# Tuning a minibinder against a DUF4065 protein from Arachnia

The target is a protein from Arachnia that contains DUF4065, a domain of unknown function. The sequence used here may be just one domain of the protein.

Target sequence: MTTALDVLKYINEKHRPLGEVQYQKWLYYVQAWSLAWDGVPMFDDRIEAWTMGPVVPAVRLCGRVNGPSDLSAEQRARIDAVVDHYRAWTGNELIDMTHRESPWLEARGDLPESARCTAEVTHESMLREFTAQSLRGEGPKKPPLSHREPDSETVLELAARASRRWSHTLALLAE

The binding site is largely helical, with connecting loops, and mixes hydrophobic and charged side chains. The binder is an 81-residue minibinder built from four helices.

Starting binder: SRAAIVKLNFLQNDRYARVVHELVREGKPEEEILKIIAALFLEQATEFPGMSEDEAKEATREFMREVRRNPPGILEYFLRR

Predicted structure:
């Protein structure tokens, strides 16, 4: 599973964020849009609902960390699309945006805006919010498929596995 | 509703469009492709955060009804993506 550190290394090299507030919000939005576009997270690290918006604690104070990362071309294209969209806002503007979006608000619950909080920003909340944004035509556009073909055997095995797993249940649902 | 969000997330997911493209390229009959689409939908619905198994089955039943009303429509949708 890809880590937030892997993604940050790529972001630092390619996109050069101005500081931690910006790269933390970019990481958050990368995760959110991966869930909205693909139904799976980009990275396995926890996101928490801190006072100044969502934070990935595993990469706090990582500054300009760099080095090799094992990101696929598709992962890189998705990260680029998200960052290119959100670079239009400053770190402070991104904080304000996250404060108005349901994932941070739901994780905070009834806490005052200034209260300290380490509650997790859940995949479900991000999936729900950003799928809704996508349907309203908001946010970055999903990158087109690469003209280079992915492994057909992998794609067909996904189909075969789902069919084997669910064929009986589907027959019952069709009655 | 959670079921509506699952459906829209499913329809936007490139992996399923890719599956449909490959099944068509393999020459699979329409009926087989539609069964596979339903299986993929059910699988995603059962894995959707906060969705119960009963909710996933009901969302899938409704999706299957929608697909059966216009079977070429869902295929055309995915093939255009």

All structures and binding changes described here come from computation, with nothing measured at the bench. Each variant is made from, and compared with, the best design so far, called the template.

## Contacts from helices 1, 3 and 4

The first variant changes leucine 8 to valine and lysine 57 to methionine. Leu8, in helix 1, rests on target Leu135, and Lys57, in helix 4, lies against target Leu173. The pair is classified as affinity-neutral in the prediction, and the starting design remains the template. The variant cannot be placed reliably on the target, so its contacts offer no explanation.

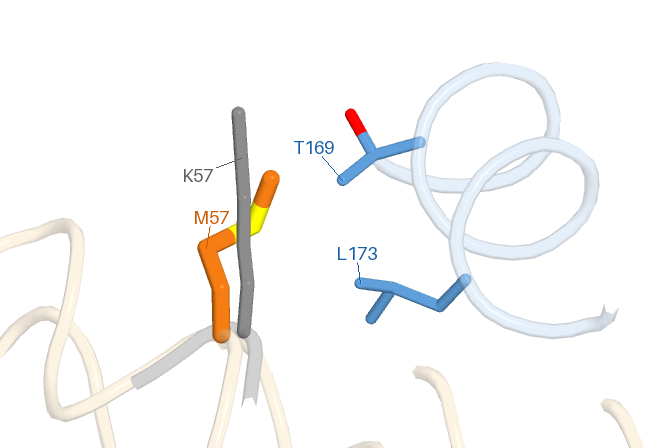
Lysine 57 to methionine near target Thr169 and Leu173, with the old side chain in gray, the new one in orange and target residues in blue. Dashes in these pictures mark polar contacts in a single prediction; the discussion ignores those that don't recur across predictions.

The next variant combines leucine 8 to glutamine with glutamate 43 to aspartate. Leu8 touches target Leu135, while Glu43, in helix 3, forms a salt bridge with target Arg165 and packs against target Trp166. Our model estimates that the pair boosts binding, and this variant becomes the template.

Gln8 still touches Leu135. Asp43 keeps the old contacts, adds a salt bridge to target Arg161, packs on target Ala162 and hydrogen-bonds to Trp166. The shorter side chain may hold its carboxylate in a better position, although either substitution could account for the gain. Elsewhere, binder Gln12 and Arg18 lose polar contacts.

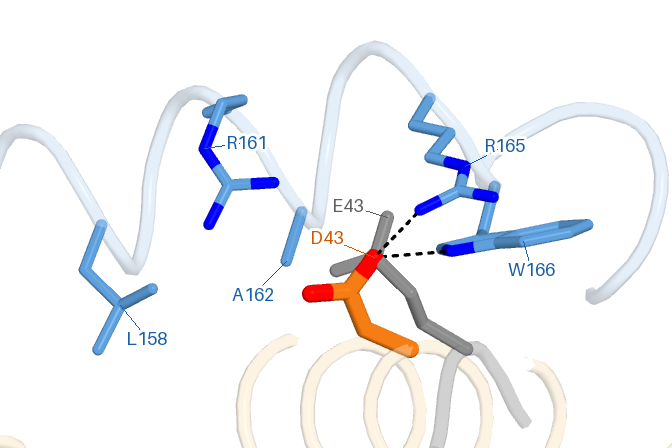
Glutamate 43 to aspartate, with target Arg161, Ala162, Arg165 and Trp166.

## Helix 2 and the neighboring face of helix 3

In helix 2, tyrosine 16 to leucine is paired with arginine 18 to glycine. Tyr16 only grazes target Leu158, whereas Arg18 lies against Leu145 and Pro150 in a target loop. This variant is predicted to lose affinity for the target, and the template stays. No dependable bound structure emerges. Glycine removes a packing side chain and tends to destabilize helices, but the change at position 16 may also contribute.

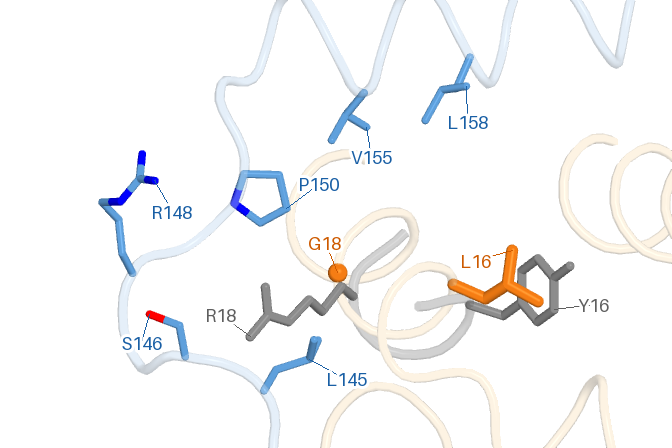
Arginine 18 to glycine and tyrosine 16 to leucine, with target Leu145, Pro150, Val155 and Leu158.

Arginine 18 to threonine alters that same contact with target Leu145 and Pro150 on its own. With threonine in place, the binder matches the template in predicted binding, and Arg18 is retained. Thr18 touches target Pro150 and Val155 but no longer Leu145, and binder Leu42 loses contact with target Leu170. One nonpolar contact seems to stand in for another, which suggests that the positive charge contributes little here.

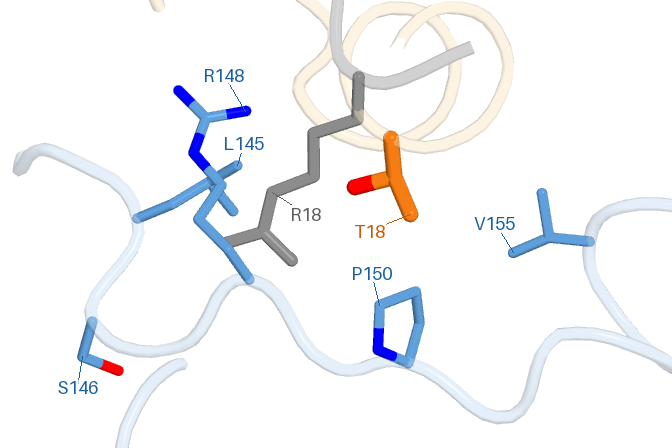
Arginine 18 to threonine, with target Leu145, Pro150 and Val155.

Arginine 18 to tyrosine puts an aromatic ring where the arginine meets target Leu145 and Pro150. Were the binder to take on this substitution, the expected result would be an improvement in binding, so Tyr18 is carried forward.

The ring packs on the same residues, and its flat, rigid surface probably suits leucine and proline better than a flexible charged chain does. Helix 1 also gains contacts: Gln8 reaches target Thr131 and hydrogen-bonds to target Ser134, while Gln12 bonds to the backbone of target Ala36. Binder Leu23 loses its contact with target Leu156.

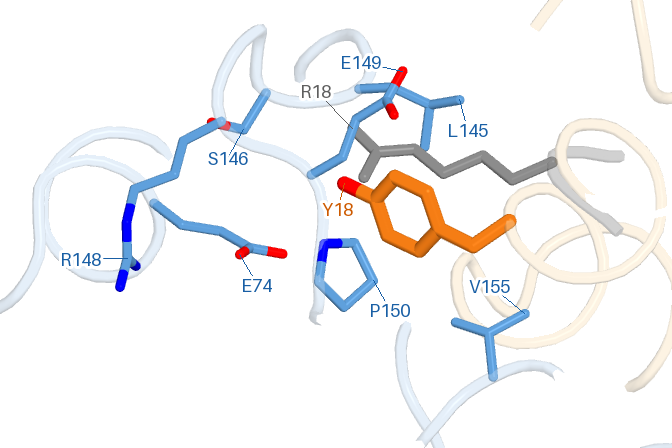
Arginine 18 to tyrosine, with target Leu145, Ser146, Glu149 and Pro150.

Alanine 39 to serine adds a hydroxyl group where helix 3 sits against target Ala162. The predicted affinity is about equal to that of the template, which keeps its alanine. Ser39 makes the same contact and finds no hydrogen-bond partner on the target, so either small side chain appears to fit.

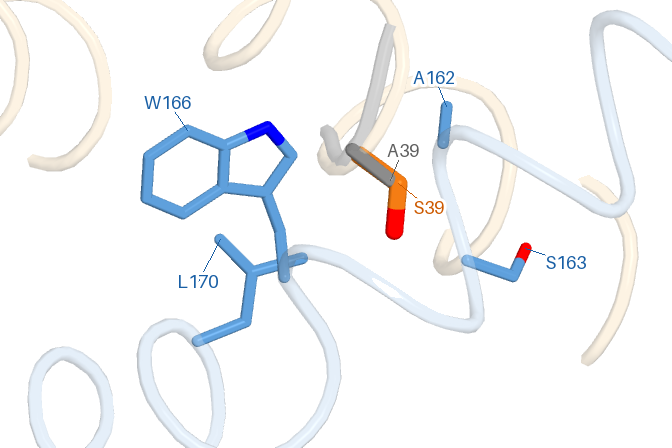
Alanine 39 to serine, with target Ala162, Ser163 and Trp166.

Back in helix 2, tyrosine 18 to phenylalanine accompanies glutamate 22 to glutamine. Tyr18 rests on target Leu145 and Pro150. Glu22 hydrogen-bonds to target Ser152 and packs against that residue, Val155 and Leu156. The computed classification is affinity-neutral, and neither substitution is kept.

Phe18 preserves the ring's contacts and also touches target Glu149, while Gln22 keeps its packing without the hydrogen bond. Unless the effects cancel, packing seems to matter more here than the tyrosine hydroxyl or the glutamate charge.

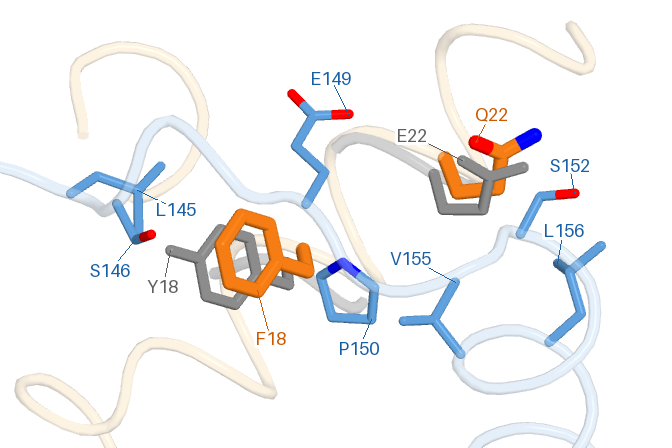
Tyrosine 18 to phenylalanine and glutamate 22 to glutamine, with target Leu145, Pro150, Ser152, Val155 and Leu156.

## The amino terminus and positions 12 and 18

Arginine 2 to glycine removes a side chain near the beginning of helix 1. Arg2 pairs with target Glu124 in the starting design but has no stable partner in the current template. Our model estimates that the substitution greatly boosts binding, and this variant becomes the template.

Gly2 makes no lasting contact either. Binder Phe48 and Pro49 now pack on target Arg128, while the binder loses hydrogen bonds from Asn9 and Gln12 and a salt bridge from Glu47. Removing a bulky positive residue may let the binder settle differently near Arg128, but the contacts do not explain the size of the gain.

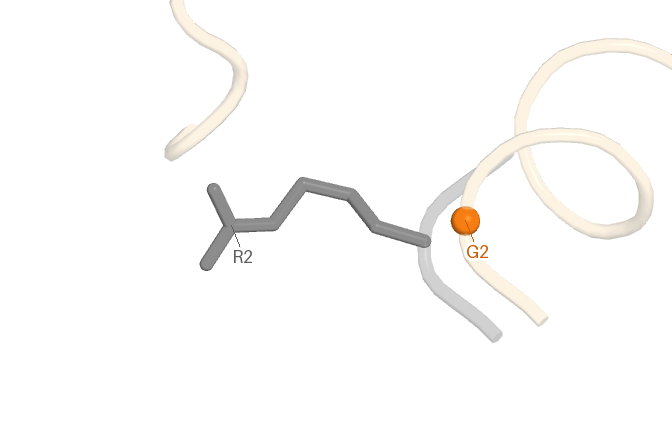
Arginine 2 to glycine, with no target residue close enough to be drawn.

Next, glutamine 12 to asparagine is combined with tyrosine 18 to arginine. In this template, Gln12 packs on target Trp37 and hydrogen-bonds to target Ser134 and the Ala36 backbone. Tyr18 lies against target Leu145, Glu149 and Pro150 and bonds to the backbone of target Ser146. This variant is expected to lose much of its affinity, so the template stands.

Asn12 gives up the glutamine's contacts, leaving a backbone hydrogen bond with target Lys142. Arg18 still touches Leu145 and Pro150 and pairs with target Glu74, but the Ser146 bond is gone. Shorter reach at position 12 and the missing ring at position 18 could both contribute.

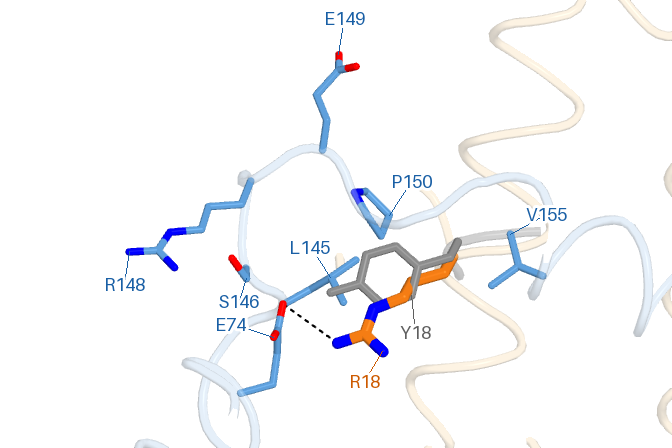
Tyrosine 18 to arginine, with target Glu74, Leu145, Ser146 and Pro150.

Tyrosine 18 to glutamate brings a negative charge to the spot where the ring meets target Leu145, Ser146, Glu149 and Pro150. With glutamate in place, the binder falls far short of the template in predicted binding, and Tyr18 stays. Glu18 forms a salt bridge with target Arg148 but loses the ring's contacts, and binder Arg25 no longer pairs with Glu149. An exposed ion pair is probably a poor trade for covering the nonpolar part of this loop.

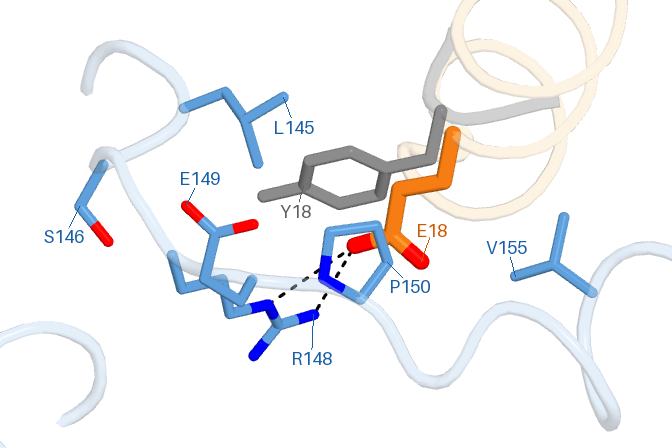
Tyrosine 18 to glutamate, with target Leu145, Arg148, Glu149 and Pro150.

## Charged contacts along helices 2 and 3

Another variant joins alanine 39 to lysine with aspartate 43 to glutamate. Both original residues touch target Ala162, and Asp43 also pairs with target Arg165 and packs on and hydrogen-bonds to target Trp166. Were the binder to adopt both, the predicted result would be a large loss of binding, so neither is carried forward.

Lys39 spreads across target Ala162, Ser163 and Trp166. Glu43 pairs with target Arg161 and Arg165 but loses Trp166, and binder Ala38 and Leu42 lose contact with target Leu170. The longer side chains may disturb the close fit between the helices, though their separate effects are unknown.

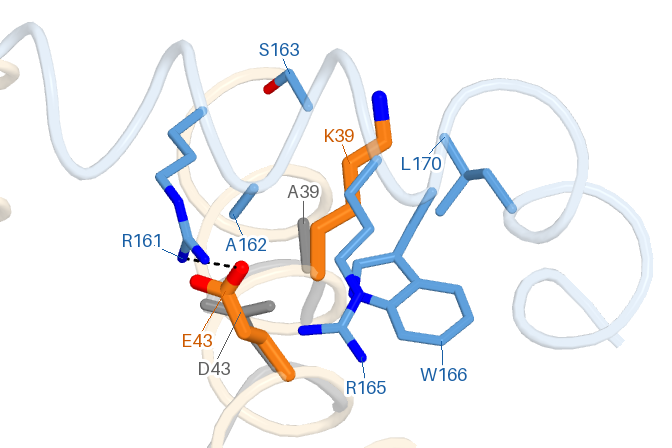
Aspartate 43 to glutamate and alanine 39 to lysine, with target Arg161, Ala162, Ser163, Arg165 and Trp166.

Arginine 25 to leucine replaces a helix 2 residue that forms a salt bridge with target Glu149. The predicted affinity trails far behind that of the template, and Arg25 is retained. Leu25 finds no consistent partner, and binder Glu22 loses its hydrogen bond to target Ser152. Arginine's length and charge probably help tether this end of the helix.

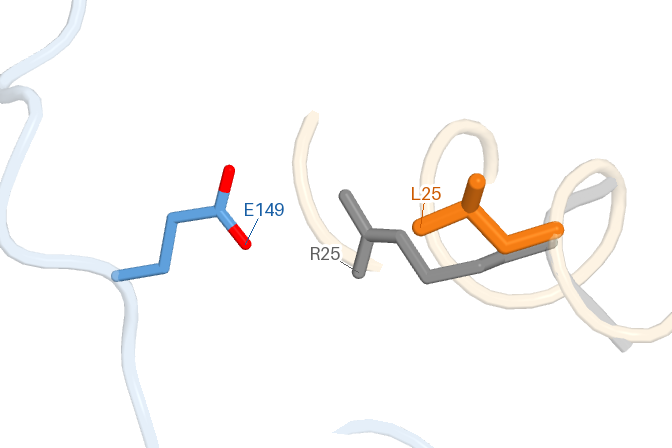
Arginine 25 to leucine, with target Glu149.

Glutamate 47 to leucine changes a helix 3 residue that only brushes target Arg165. The prediction classifies it as strongly affinity-reducing, and the template is unchanged. Leu47 has no stable contact with the target, and farther away Gln8 lets go of target Ser134 and Gln12 of the target Ala36 backbone. A negative charge near Arg165 may help even without a firm salt bridge, but the local contacts hardly account for so large a drop.

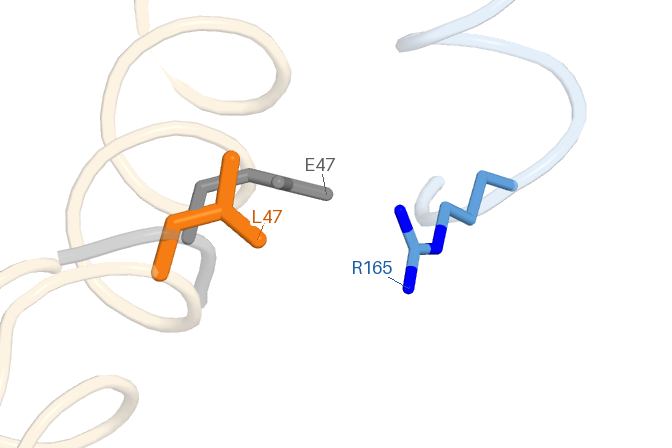
Glutamate 47 to leucine, with target Arg165.

## Helix 1, the loops and the middle of helix 3

Glutamine 8 to valine shortens a side chain that packs on target Thr131, Ser134 and Leu135 and hydrogen-bonds to Ser134. Our model estimates that this sharply diminishes binding, so Gln8 stays. Val8 touches Thr131 and Leu135 but loses Ser134, and binder Phe48 and Pro49 leave target Arg128.

Glutamine probably suits this template because it offers both packing and a polar tip. Valine was predicted to be neutral in the first variant, but there it replaced leucine, alongside another substitution and in a different template.

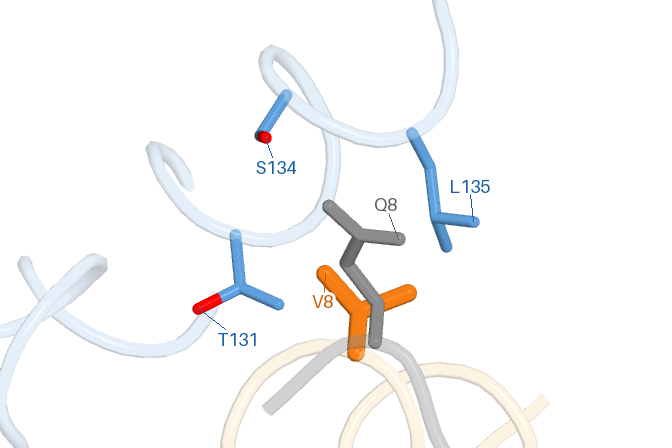
Glutamine 8 to valine, with target Thr131, Ser134 and Leu135.

Asparagine 9 to leucine alters the next residue, which lightly touches target Ala36, Leu127 and Thr131. This variant is predicted to lose a great deal of affinity and is set aside. Leu9 packs on Leu127, but binder Gln12 loses its hold on target Ala36 and Trp37, and binder Ala17 leaves target Leu145. The bulkier, nonpolar side chain may gain its own contact by displacing its neighbors.

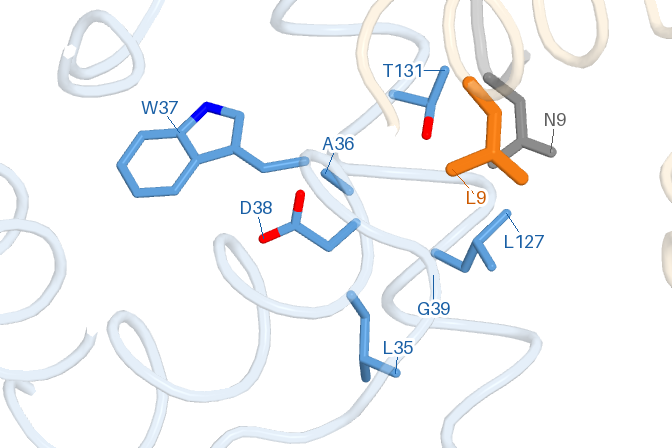
Asparagine 9 to leucine, with target Ala36, Trp37, Leu127 and Thr131.

In the loop after helix 3, proline 49 to lysine replaces a residue nestled against target Glu124, Leu127 and Arg128. With lysine in place, the binder is predicted to underperform the template by a wide margin, and Pro49 is kept. Lys49 forms a salt bridge with Glu124 but loses Leu127 and Arg128. Proline's compact ring probably both fits this surface and holds the loop in shape.

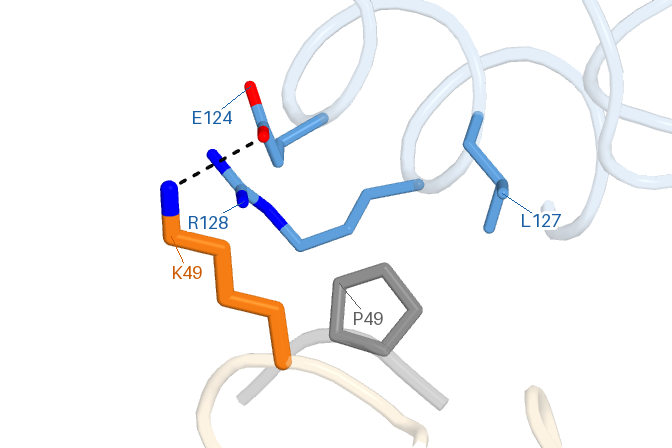
Proline 49 to lysine, with target Glu124, Leu127 and Arg128.

Phenylalanine 48 to tyrosine adds a hydroxyl to the adjacent ring, which lies on target Leu127 and Arg128. Were the binder to take on this substitution, binding would be expected to fall steeply, so Phe48 remains. Tyr48 keeps Leu127 but loses Arg128, and binder Gln8, Gln12 and Ala17 also shed contacts. The hydroxyl finds no hydrogen-bond partner on the target and may force the ring to shift.

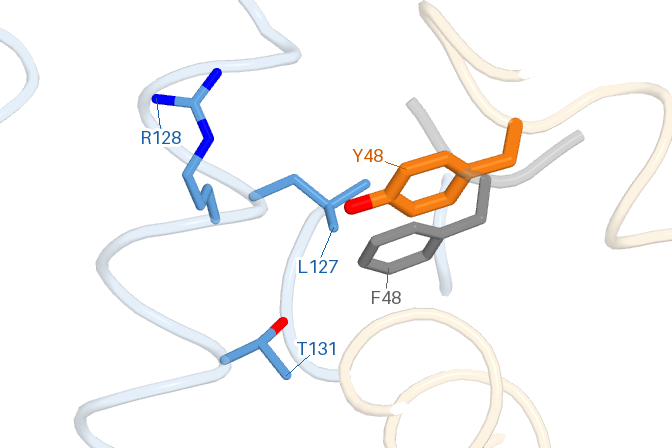
Phenylalanine 48 to tyrosine, with target Leu127, Arg128 and Thr131.

Asparagine 13 to alanine is paired with leucine 42 to valine. Asn13, in the loop after helix 1, packs on target Asp38 and hydrogen-bonds to its backbone. Leu42 rests on target Trp166, Thr169 and Leu170. The predicted affinity of the pair trails that of the template, and neither substitution is kept. Ala13 merely skims target Trp37, while Val42 no longer reaches Thr169. Both side chains are smaller, and either loss of contact could explain the decline.

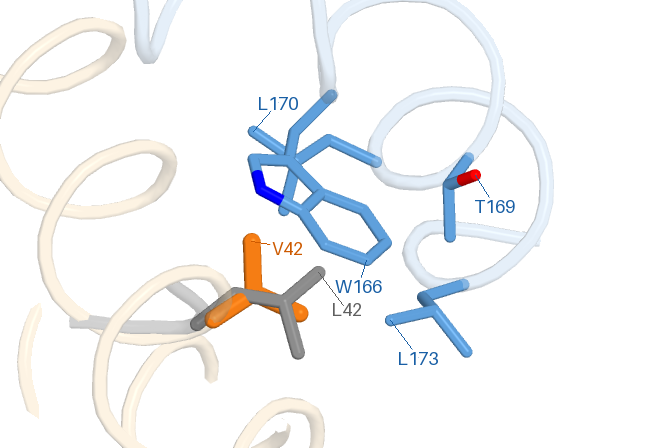
Leucine 42 to valine, with target Trp166, Thr169 and Leu170.

## The assembled interface

The best design carries arginine 2 to glycine, leucine 8 to glutamine, arginine 18 to tyrosine and glutamate 43 to aspartate. It is predicted to bind far better than the starting design, and its interface is modelled with confidence.

Final binder: SGAAIVKQNFLQNDRYAYVVHELVREGKPEEEILKIIAALFLDQATEFPGMSEDEAKEATREFMREVRRNPPGILEYFLRR

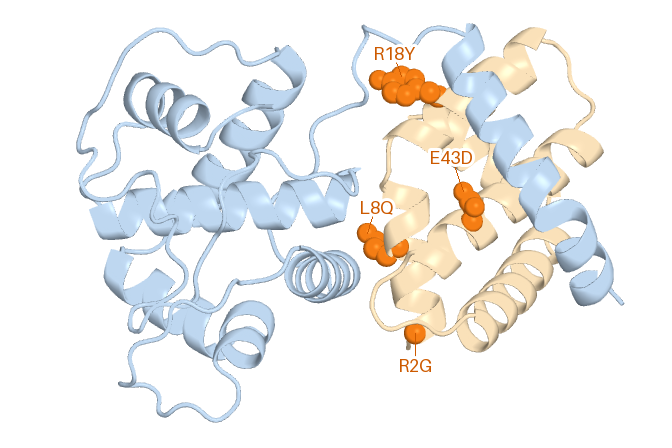
The final complex, with the target in pale blue, the binder in pale orange and the side chains that differ from the start as orange spheres.

Around target Ser134 and Ala36 to Asp38, the predictions favor polar side chains that both pack and hydrogen-bond: binder Gln8, Gln12 and Asn13, with Asn9 beside them. The support is strongest for positions 8 and 9, which were changed singly. At position 2, glycine is preferred to arginine, although neither holds a contact in the later models.

Against the target loop containing Leu145 and Pro150, the predictions favor an aromatic ring at binder position 18, with Arg25 pairing with target Glu149. Along the target helix bearing Ala162 and Trp166, they point to a small residue at binder position 39, leucine at 42, aspartate at 43 and glutamate at 47. The lysine at 39 and the changes at 42 and 43 were assessed only in pairs, so these preferences are less certain. Binder Phe48 and Pro49 supply the close nonpolar fit favored at target Leu127 and Arg128.

The predictions disfavor trading ring packing for a new salt bridge, adding a hydroxyl at position 48, and putting leucine in place of the polar or charged residues at 9, 25 and 47, even where those residues seem to touch the target only lightly.